The most distinctive residue of this site was a phenylalanine on one of the target's helices, which the starting design reached with both of its own helices. The target was the control of competence regulator ComK (YlbF/YmcA-like) from Alkalibaculum bacchi, possibly a single domain of it, and the binder was an 81-residue minibinder. All structures and binding effects below were computed, and nothing was measured.

Target sequence: MSLKAIGKAMAKELMETKEYQLMNKKRRELYAHPKLGTLVKNYEAKQVKIVNMAASPEKKQSLMTSLTKEYQGLLMTREMKEYRNAIDGFQKKTFAVFNELNVEISMIINQ

Starting binder: MTAFEAALGMLENLEEDLREILRVIKKARKEAEEEDDDDDDDDDDHHHHHHRIAAAVSAALRRVGKRTKRRIKAFRRFYFP

Predicted complex (target, then binder):
Amino acid sequence: MSLKAIGKAMAKELMETKEYQLMNKKRRELYAHPKLGTLVKNYEAKQVKIVNMAASPEKKQSLMTSLTKEYQGLLMTREMKEYRNAIDGFQKKTFAVFNELNVEISMIINQ
Amino acid sequence: MTAFEAALGMLENLEEDLREILRVIKKARKEAEEEDDDDDDDDDDHHHHHHRIAAAVSAALRRVGKRTKRRIKAFRRFYFP
Repeated sequence: MSLKAIGKAMAKELMETKEYQLMNKKRRELYAHPKLGTLVKNYEAKQVKIVNMAASPEKKQSLMTSLTKEYQGLLMTREMKEYRNAIDGFQKKTFAVFNELNVEISMIINQ
Repeated sequence: MTAFEAALGMLENLEEDLREILRVIKKARKEAEEEDDDDDDDDDDHHHHHHRIAAAVSAALRRVGKRTKRRIKAFRRFYFP
């Protein structure tokens, strides 16, 4: 099995986690929301614009901070907080899965 | 790139990190095999090779873990300021 195949299998495993499923579920629910869906799509479009801007990292950070203030109403909703928490949960799960791999590798090499 | 897409990008980072660890393992095993041509007498050589492999892999694991923590922290600072 190639290194590329092992990496793809790990990515596939992570896409089967409850954290991945929850992140997708919260995203779908938020996009389908009659009022919040448009706000979220506009907010994300502005994030993409800032990321793609030919500007310094410091300028982009400043613009992201200003964007957060502009969309405070959206960001304080339960639905948006749950979505952001699900994104964070997936990142933490990815790190936790890697740490589990590290433990198993350490056990093998210390035998 | 949205926060969602950036979080998915961590899967690509994981793949790269796994390749780095496997490269370290292969290099350490190759170096240990080249040293096994020495017929000296010393049973401690096998223990020293095993410890060197384990040390190299452990160092790589720590480096990757620290890098991943920094990526998550930078992600939160940028997307969730």

That phenylalanine was target Phe98. Every mutation was made in the binder, and each mutant was compared with the reference, meaning the best design up to that point.

## Mutant 1: position 15

Changing glutamate 15 to isoleucine increased predicted affinity. On the binder's first helix, the glutamate had rested against target Gly7, while isoleucine also reached Ala11. These small residues offer a charge no partner, so a hydrophobic side chain probably suited them better. Nearby, binder Leu11 and Leu14 picked up target Thr94, and binder Asp17 replaced Ile21 against target Phe98. This mutant became the reference.

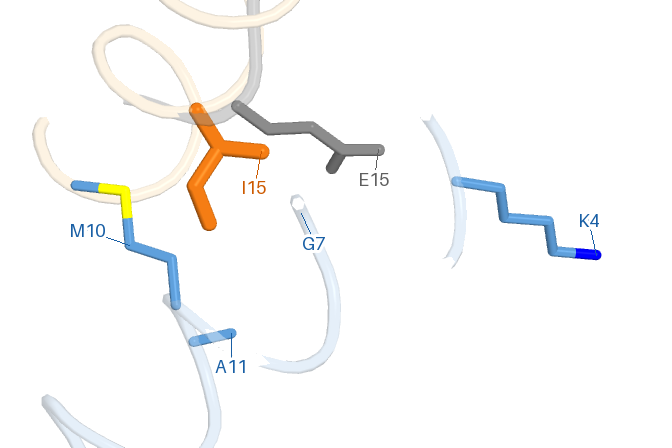
Glutamate 15 to isoleucine near target Gly7 and Ala11, with the old side chain gray, the new one orange and target residues blue. These views use one predicted model apiece and draw its polar contacts as dashes; the text counts only contacts that most of the models share.

## Mutant 2: positions 14 and 79

Leucine 14 to serine, together with tyrosine 79 to arginine, ranked far lower. The leucine had covered target Thr94 and Phe98, and the tyrosine, late in the second helix, had lain against target Gln47 and Met64. The mutant could not be placed reliably on the target. Both mutations removed nonpolar surface, but their effects could not be separated.

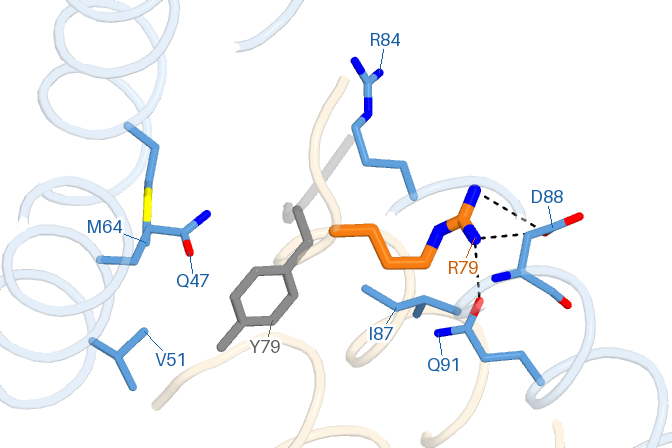
Tyrosine 79 to arginine, with target Gln47, Val51, Met64 and Arg84.

## Mutant 3: position 4

Phenylalanine 4 to tryptophan was predicted to be harmless, though no improvement. Near the start of the first helix, the phenylalanine had leaned on target Met23, Asn24 and Arg27. Tryptophan kept Met23 and Arg27 and hydrogen-bonded to Asn24, so there was apparently room for a larger ring.

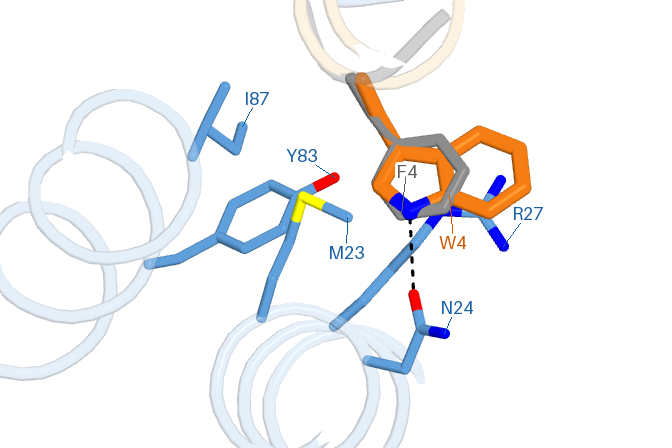
Phenylalanine 4 to tryptophan, with target Met23, Asn24 and Arg27.

## Mutant 4: position 75

Predicted affinity decreased sharply with phenylalanine 75 to leucine. The ring, on the second helix, had sat against target Gln91, which leucine only grazed. First-helix contacts shifted too, with target Thr94 and Phe98 losing some partners and others forming. Leucine may have lacked the reach and flat face to seat the binder the same way.

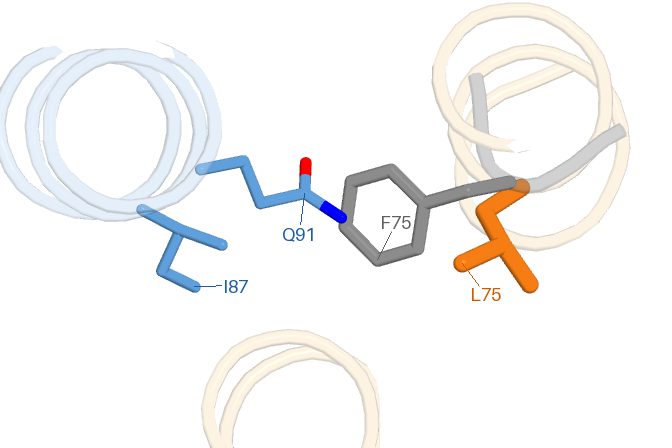
Phenylalanine 75 to leucine, with target Ile87 and Gln91.

## Mutant 5: position 4

Phenylalanine 4 to glycine ranked lower. The contacts with target Met23, Asn24 and Arg27 vanished, leaving only a faint approach to Tyr83 and Ile87. Since tryptophan had been tolerated, this spot seemed to need bulk. Glycine may also have loosened the helix.

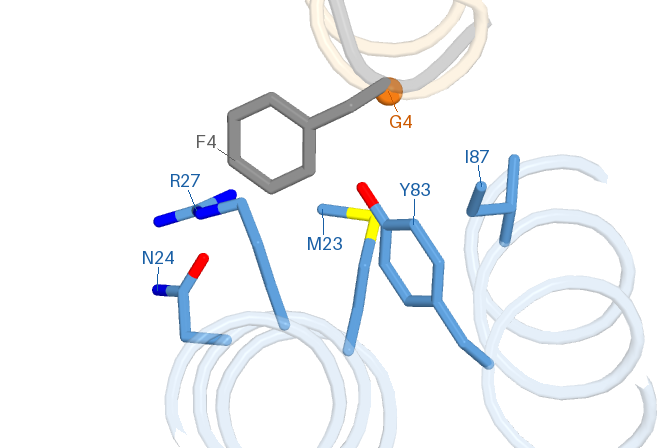
Phenylalanine 4 to glycine, with target Met23, Asn24, Arg27, Tyr83 and Ile87.

## Mutant 6: position 80

Mutating phenylalanine 80 to lysine was predicted to be harmful. In the binder's C-terminal tail, the ring had lain along target Arg84. Lysine instead formed a salt bridge with target Asp88, while binder Arg76 lost its own bridge to that aspartate. The mutant thus appeared to trade one ion pair for another at the cost of an aromatic contact.

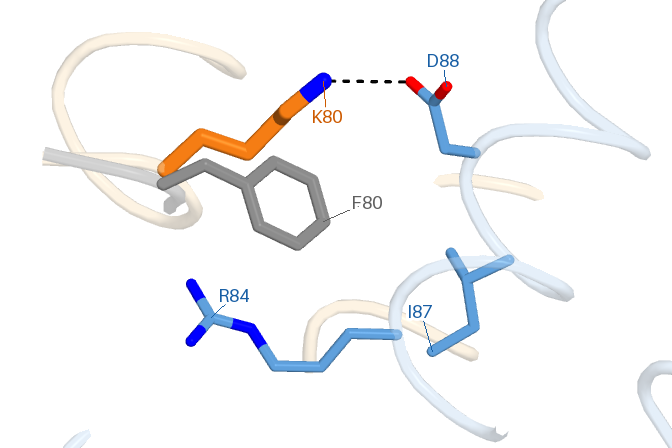
Phenylalanine 80 to lysine, with target Arg84, Ile87 and Asp88.

## Mutant 7: positions 19 and 80

Arginine 19 to serine plus phenylalanine 80 to histidine decreased predicted affinity. The first-helix arginine had hydrogen-bonded to the backbone of target Leu3 and Lys4, whereas serine hardly reached Leu3. Histidine stayed against target Arg84 and added hydrogen bonds to it and Asp88. Either the lost backbone bonds or the more polar ring could have been responsible.

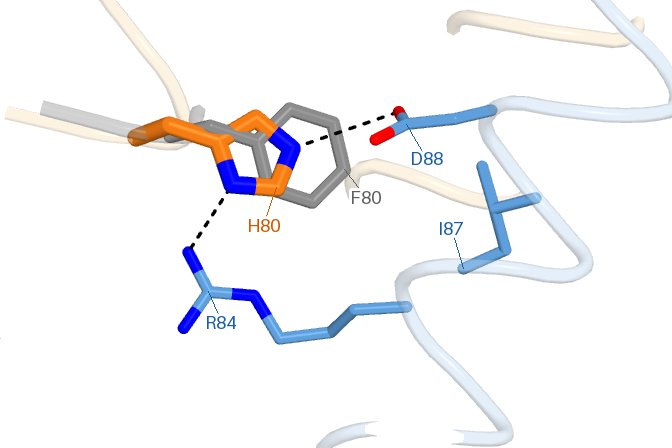
Phenylalanine 80 to histidine, with target Arg84, Ile87 and Asp88.

## Mutant 8: position 11

Leucine 11 to phenylalanine left predicted affinity essentially unchanged. From the first helix, both side chains met target Leu14 and Thr94, and the ring added target Met10. Binder Ile15, Asp17 and Arg19 each gave up a contact, which may have offset the extra hydrophobic coverage.

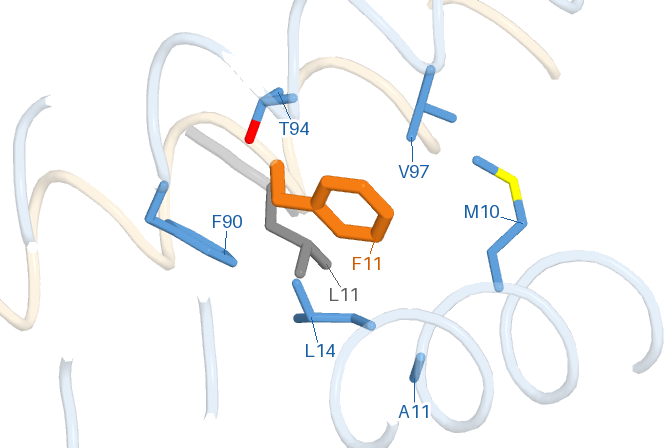
Leucine 11 to phenylalanine, with target Met10, Leu14, Phe90 and Thr94.

## Mutant 9: positions 69 and 72

A second-helix mutant combining lysine 69 to alanine and isoleucine 72 to arginine ranked level with the reference. Neither residue at 69 held a lasting target contact. Isoleucine had touched target Gln91 and Phe95. Arginine kept Phe95, lay along Lys92, hydrogen-bonded to Gln91 and formed a salt bridge with Asp88. The cost of stripping water from those polar groups may have cancelled the gain.

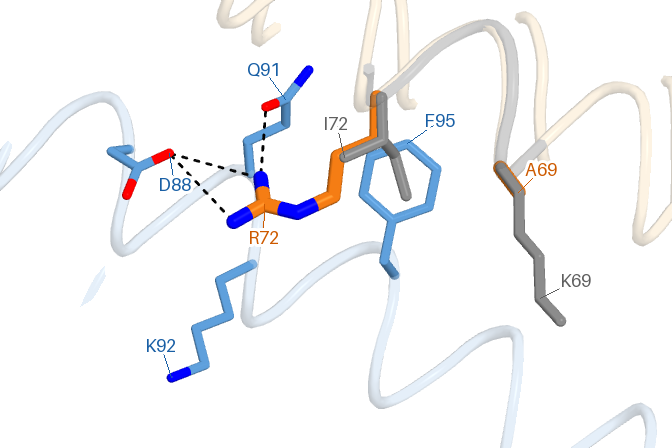
Isoleucine 72 to arginine and lysine 69 to alanine, with target Asp88, Gln91, Lys92 and Phe95.

## Mutant 10: positions 5 and 76

Glutamate 5 to methionine with arginine 76 to glutamine was predicted to be neutral. Position 5 engaged the target in neither form. The second-helix arginine had paired with target Asp88 but also sat near the positive Lys92. Glutamine hydrogen-bonded to Asp88, plausibly giving up an attraction and a repulsion together.

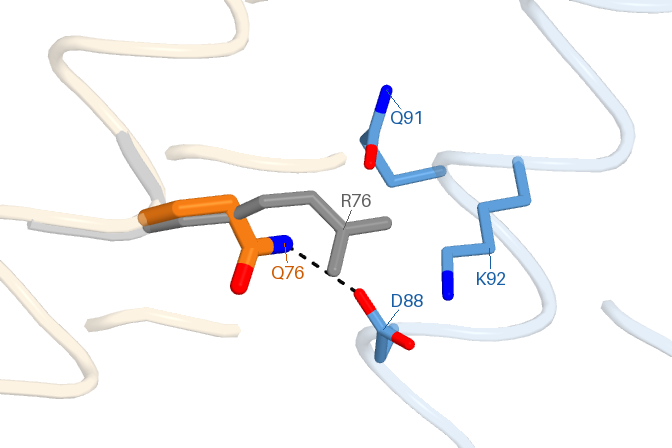
Arginine 76 to glutamine, with target Asp88, Gln91 and Lys92.

## Mutant 11: position 79

Tyrosine 79 to alanine caused a large decrease in predicted affinity. Alanine lost the ring's contacts with target Gln47 and Met64, offering only a backbone hydrogen bond to Arg84, and binder Arg77 lost its backbone bond to target Gln61. As a lone mutation, this suggested that the tyrosine anchored the end of the second helix.

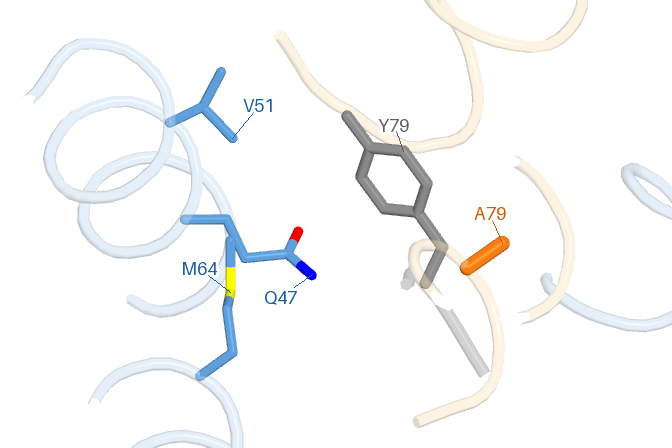
Tyrosine 79 to alanine, with target Gln47, Val51 and Met64.

## Mutant 12: positions 11 and 61

Pairing leucine 11 to phenylalanine with leucine 61 to aspartate ranked lower. The ring met target Ala11, Leu14, Phe90 and Thr94. Leu61, on the second helix, had spanned target Asn102, Ile105 and Ser106, but aspartate kept only Asn102, with a hydrogen bond. Because the mutation at 11 had been neutral alone, the short, charged aspartate was the likelier cause.

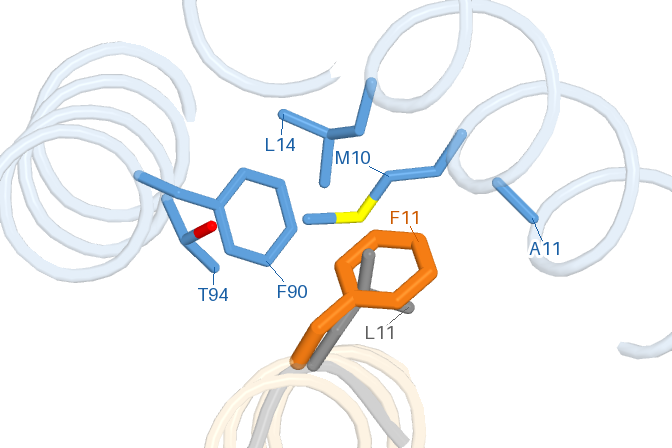
Leucine 11 to phenylalanine, with target Ala11, Leu14, Phe90 and Thr94.

## Mutant 13: positions 4 and 17

Phenylalanine 4 to tryptophan combined with aspartate 17 to leucine was predicted to be very harmful. Tryptophan made the same contacts as when it was tolerated alone, which pointed to position 17. Aspartate had touched target Phe98, while leucine found no stable partner, and some binder contacts with target Phe90 and Gln91 disappeared. The contacts did not explain why leucine fared so poorly near an aromatic ring.

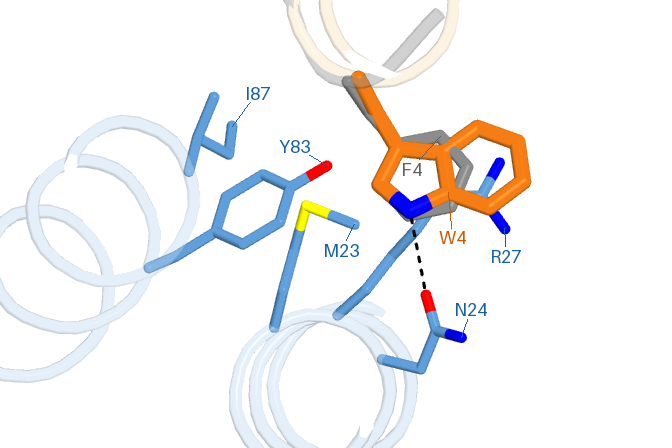
Phenylalanine 4 to tryptophan, with target Met23, Asn24 and Arg27.

## Mutant 14: positions 2 and 79

With threonine 2 to serine and tyrosine 79 to glutamate, predicted affinity decreased steeply. The threonine, just ahead of the first helix, had touched target Glu44, and the tyrosine had covered Gln47 and Met64. No trustworthy binding arrangement emerged. Given the alanine result, losing the tyrosine was the likely cause, though serine was never tested alone.

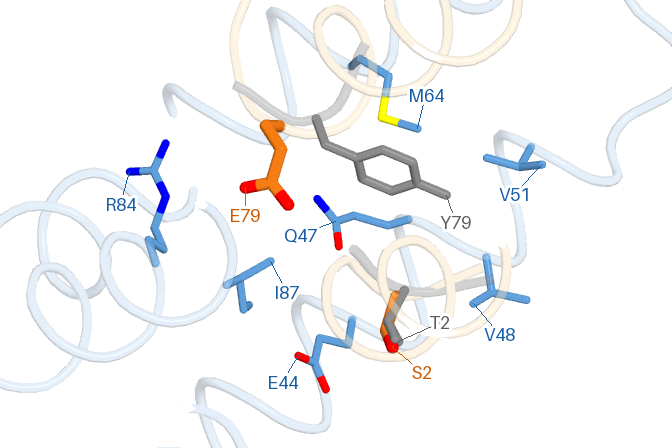
Tyrosine 79 to glutamate and threonine 2 to serine, with target Glu44, Gln47, Val51 and Met64.

## Mutant 15: positions 2 and 78

Threonine 2 to asparagine together with phenylalanine 78 to leucine was predicted to be helpful. Asparagine kept target Glu44 and added Gln47, to which the backbone of binder Ala3 now hydrogen-bonded. Late in the second helix, leucine retained target Lys60 and Met64 but released Val51 and Gln61. Binder Tyr79 took over Val51 and gained a backbone bond to target Arg84. The smaller neighbor may have let the tyrosine settle in, but neither mutation was isolated. Both joined Ile15 in the new reference.

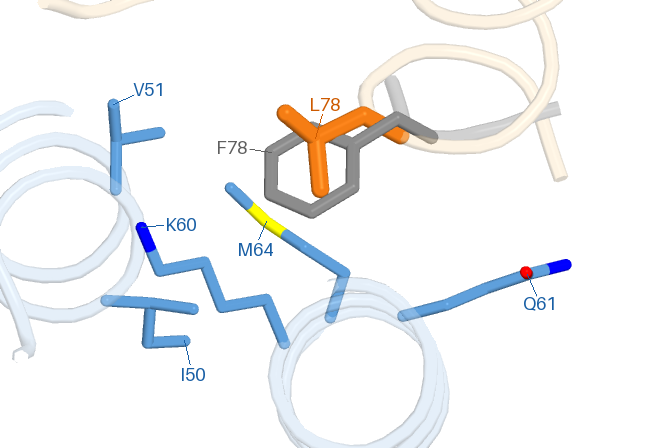
Phenylalanine 78 to leucine, with target Val51, Lys60, Gln61 and Met64.

## Mutant 16: position 25

Isoleucine 25 to valine made no real difference to predicted affinity. This first-helix residue had only brushed target Ile105, so little was apparently lost when the shorter valine fell out of steady contact.

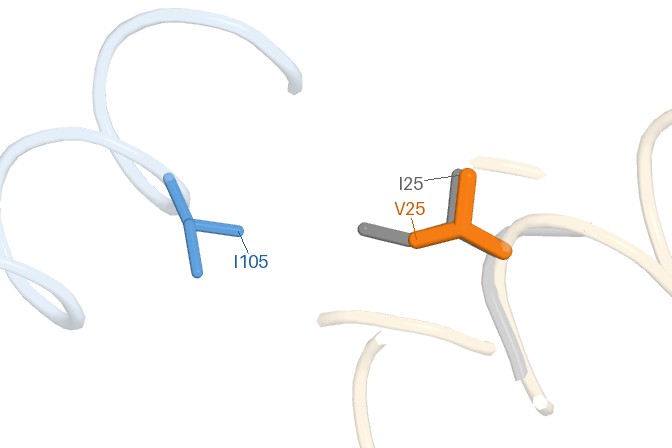
Isoleucine 25 to valine, with target Ile105.

## Mutant 17: positions 5 and 77

Glutamate 5 to phenylalanine alongside arginine 77 to serine ranked lower. Position 5 stayed marginal, skimming target Val48 before and Arg27 after. The second-helix arginine had rested on target Gln61, which serine scarcely reached. That loss may have mattered, but a cost from the new ring could not be excluded.

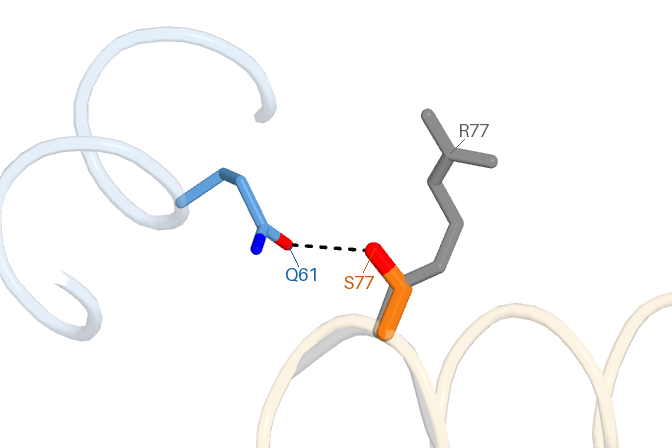
Arginine 77 to serine, with target Gln61.

## Mutant 18: position 61

Leucine 61 to glutamine ranked about even with the reference. Leucine had contacted target Asn102 and Ser106, and glutamine hydrogen-bonded to both, including the Asn102 backbone. Set beside the aspartate mutant, this suggested that polarity was acceptable here if the side chain was uncharged and long enough.

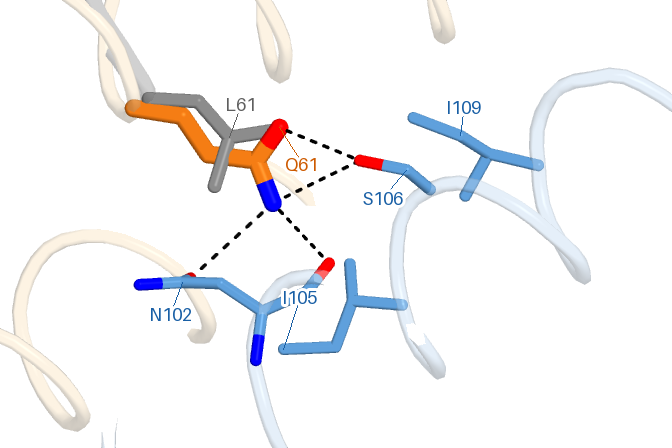
Leucine 61 to glutamine, with target Asn102, Ile105 and Ser106.

## What the predictions favored

The best design was mutant 15, carrying threonine 2 to asparagine, glutamate 15 to isoleucine and phenylalanine 78 to leucine. It ranked far higher than the start, and its interface was predicted with confidence.

Final binder: MNAFEAALGMLENLIEDLREILRVIKKARKEAEEEDDDDDDDDDDHHHHHHRIAAAVSAALRRVGKRTKRRIKAFRRLYFP

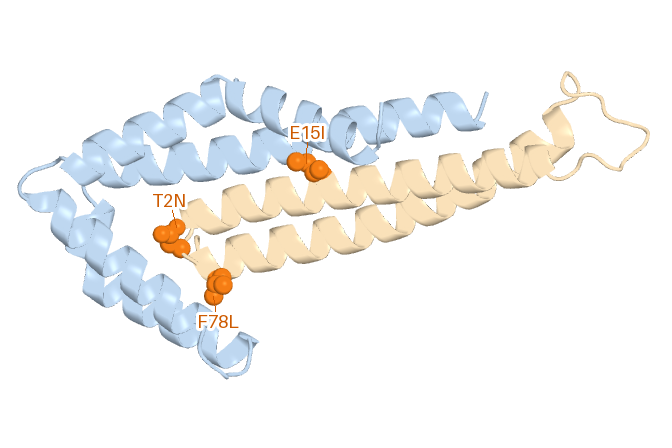
The whole final complex, with the target pale blue, the binder pale orange and side chains that differ from the start as orange spheres.

The predictions favored aromatic side chains at the binder's ends: Tyr79 against target Gln47, Val51 and Met64, Phe75 against Gln91, Phe80 along Arg84, and phenylalanine or tryptophan at 4 against Met23 and Arg27. Along the first helix, they favored isoleucine at 15 over target Gly7 and Ala11, and accepted leucine or phenylalanine at 11. Binder Asn2 and Leu78 were favored as a pair. Binder Asp17 looked worth keeping, as did Leu14, Arg19 and Arg77, although all four were only changed in double mutants.

There was more freedom at binder positions 25, 69, 72 and 76, and position 61 took leucine or glutamine. The changes to avoid were shrinking the rings at 4, 75 or 79, and placing a charge at 80 or, probably, at 61 or 79. New salt bridges and side-chain hydrogen bonds around target Asp88 never came with an increase in predicted affinity, so the predictions favored preserving close nonpolar contact over adding polar links there.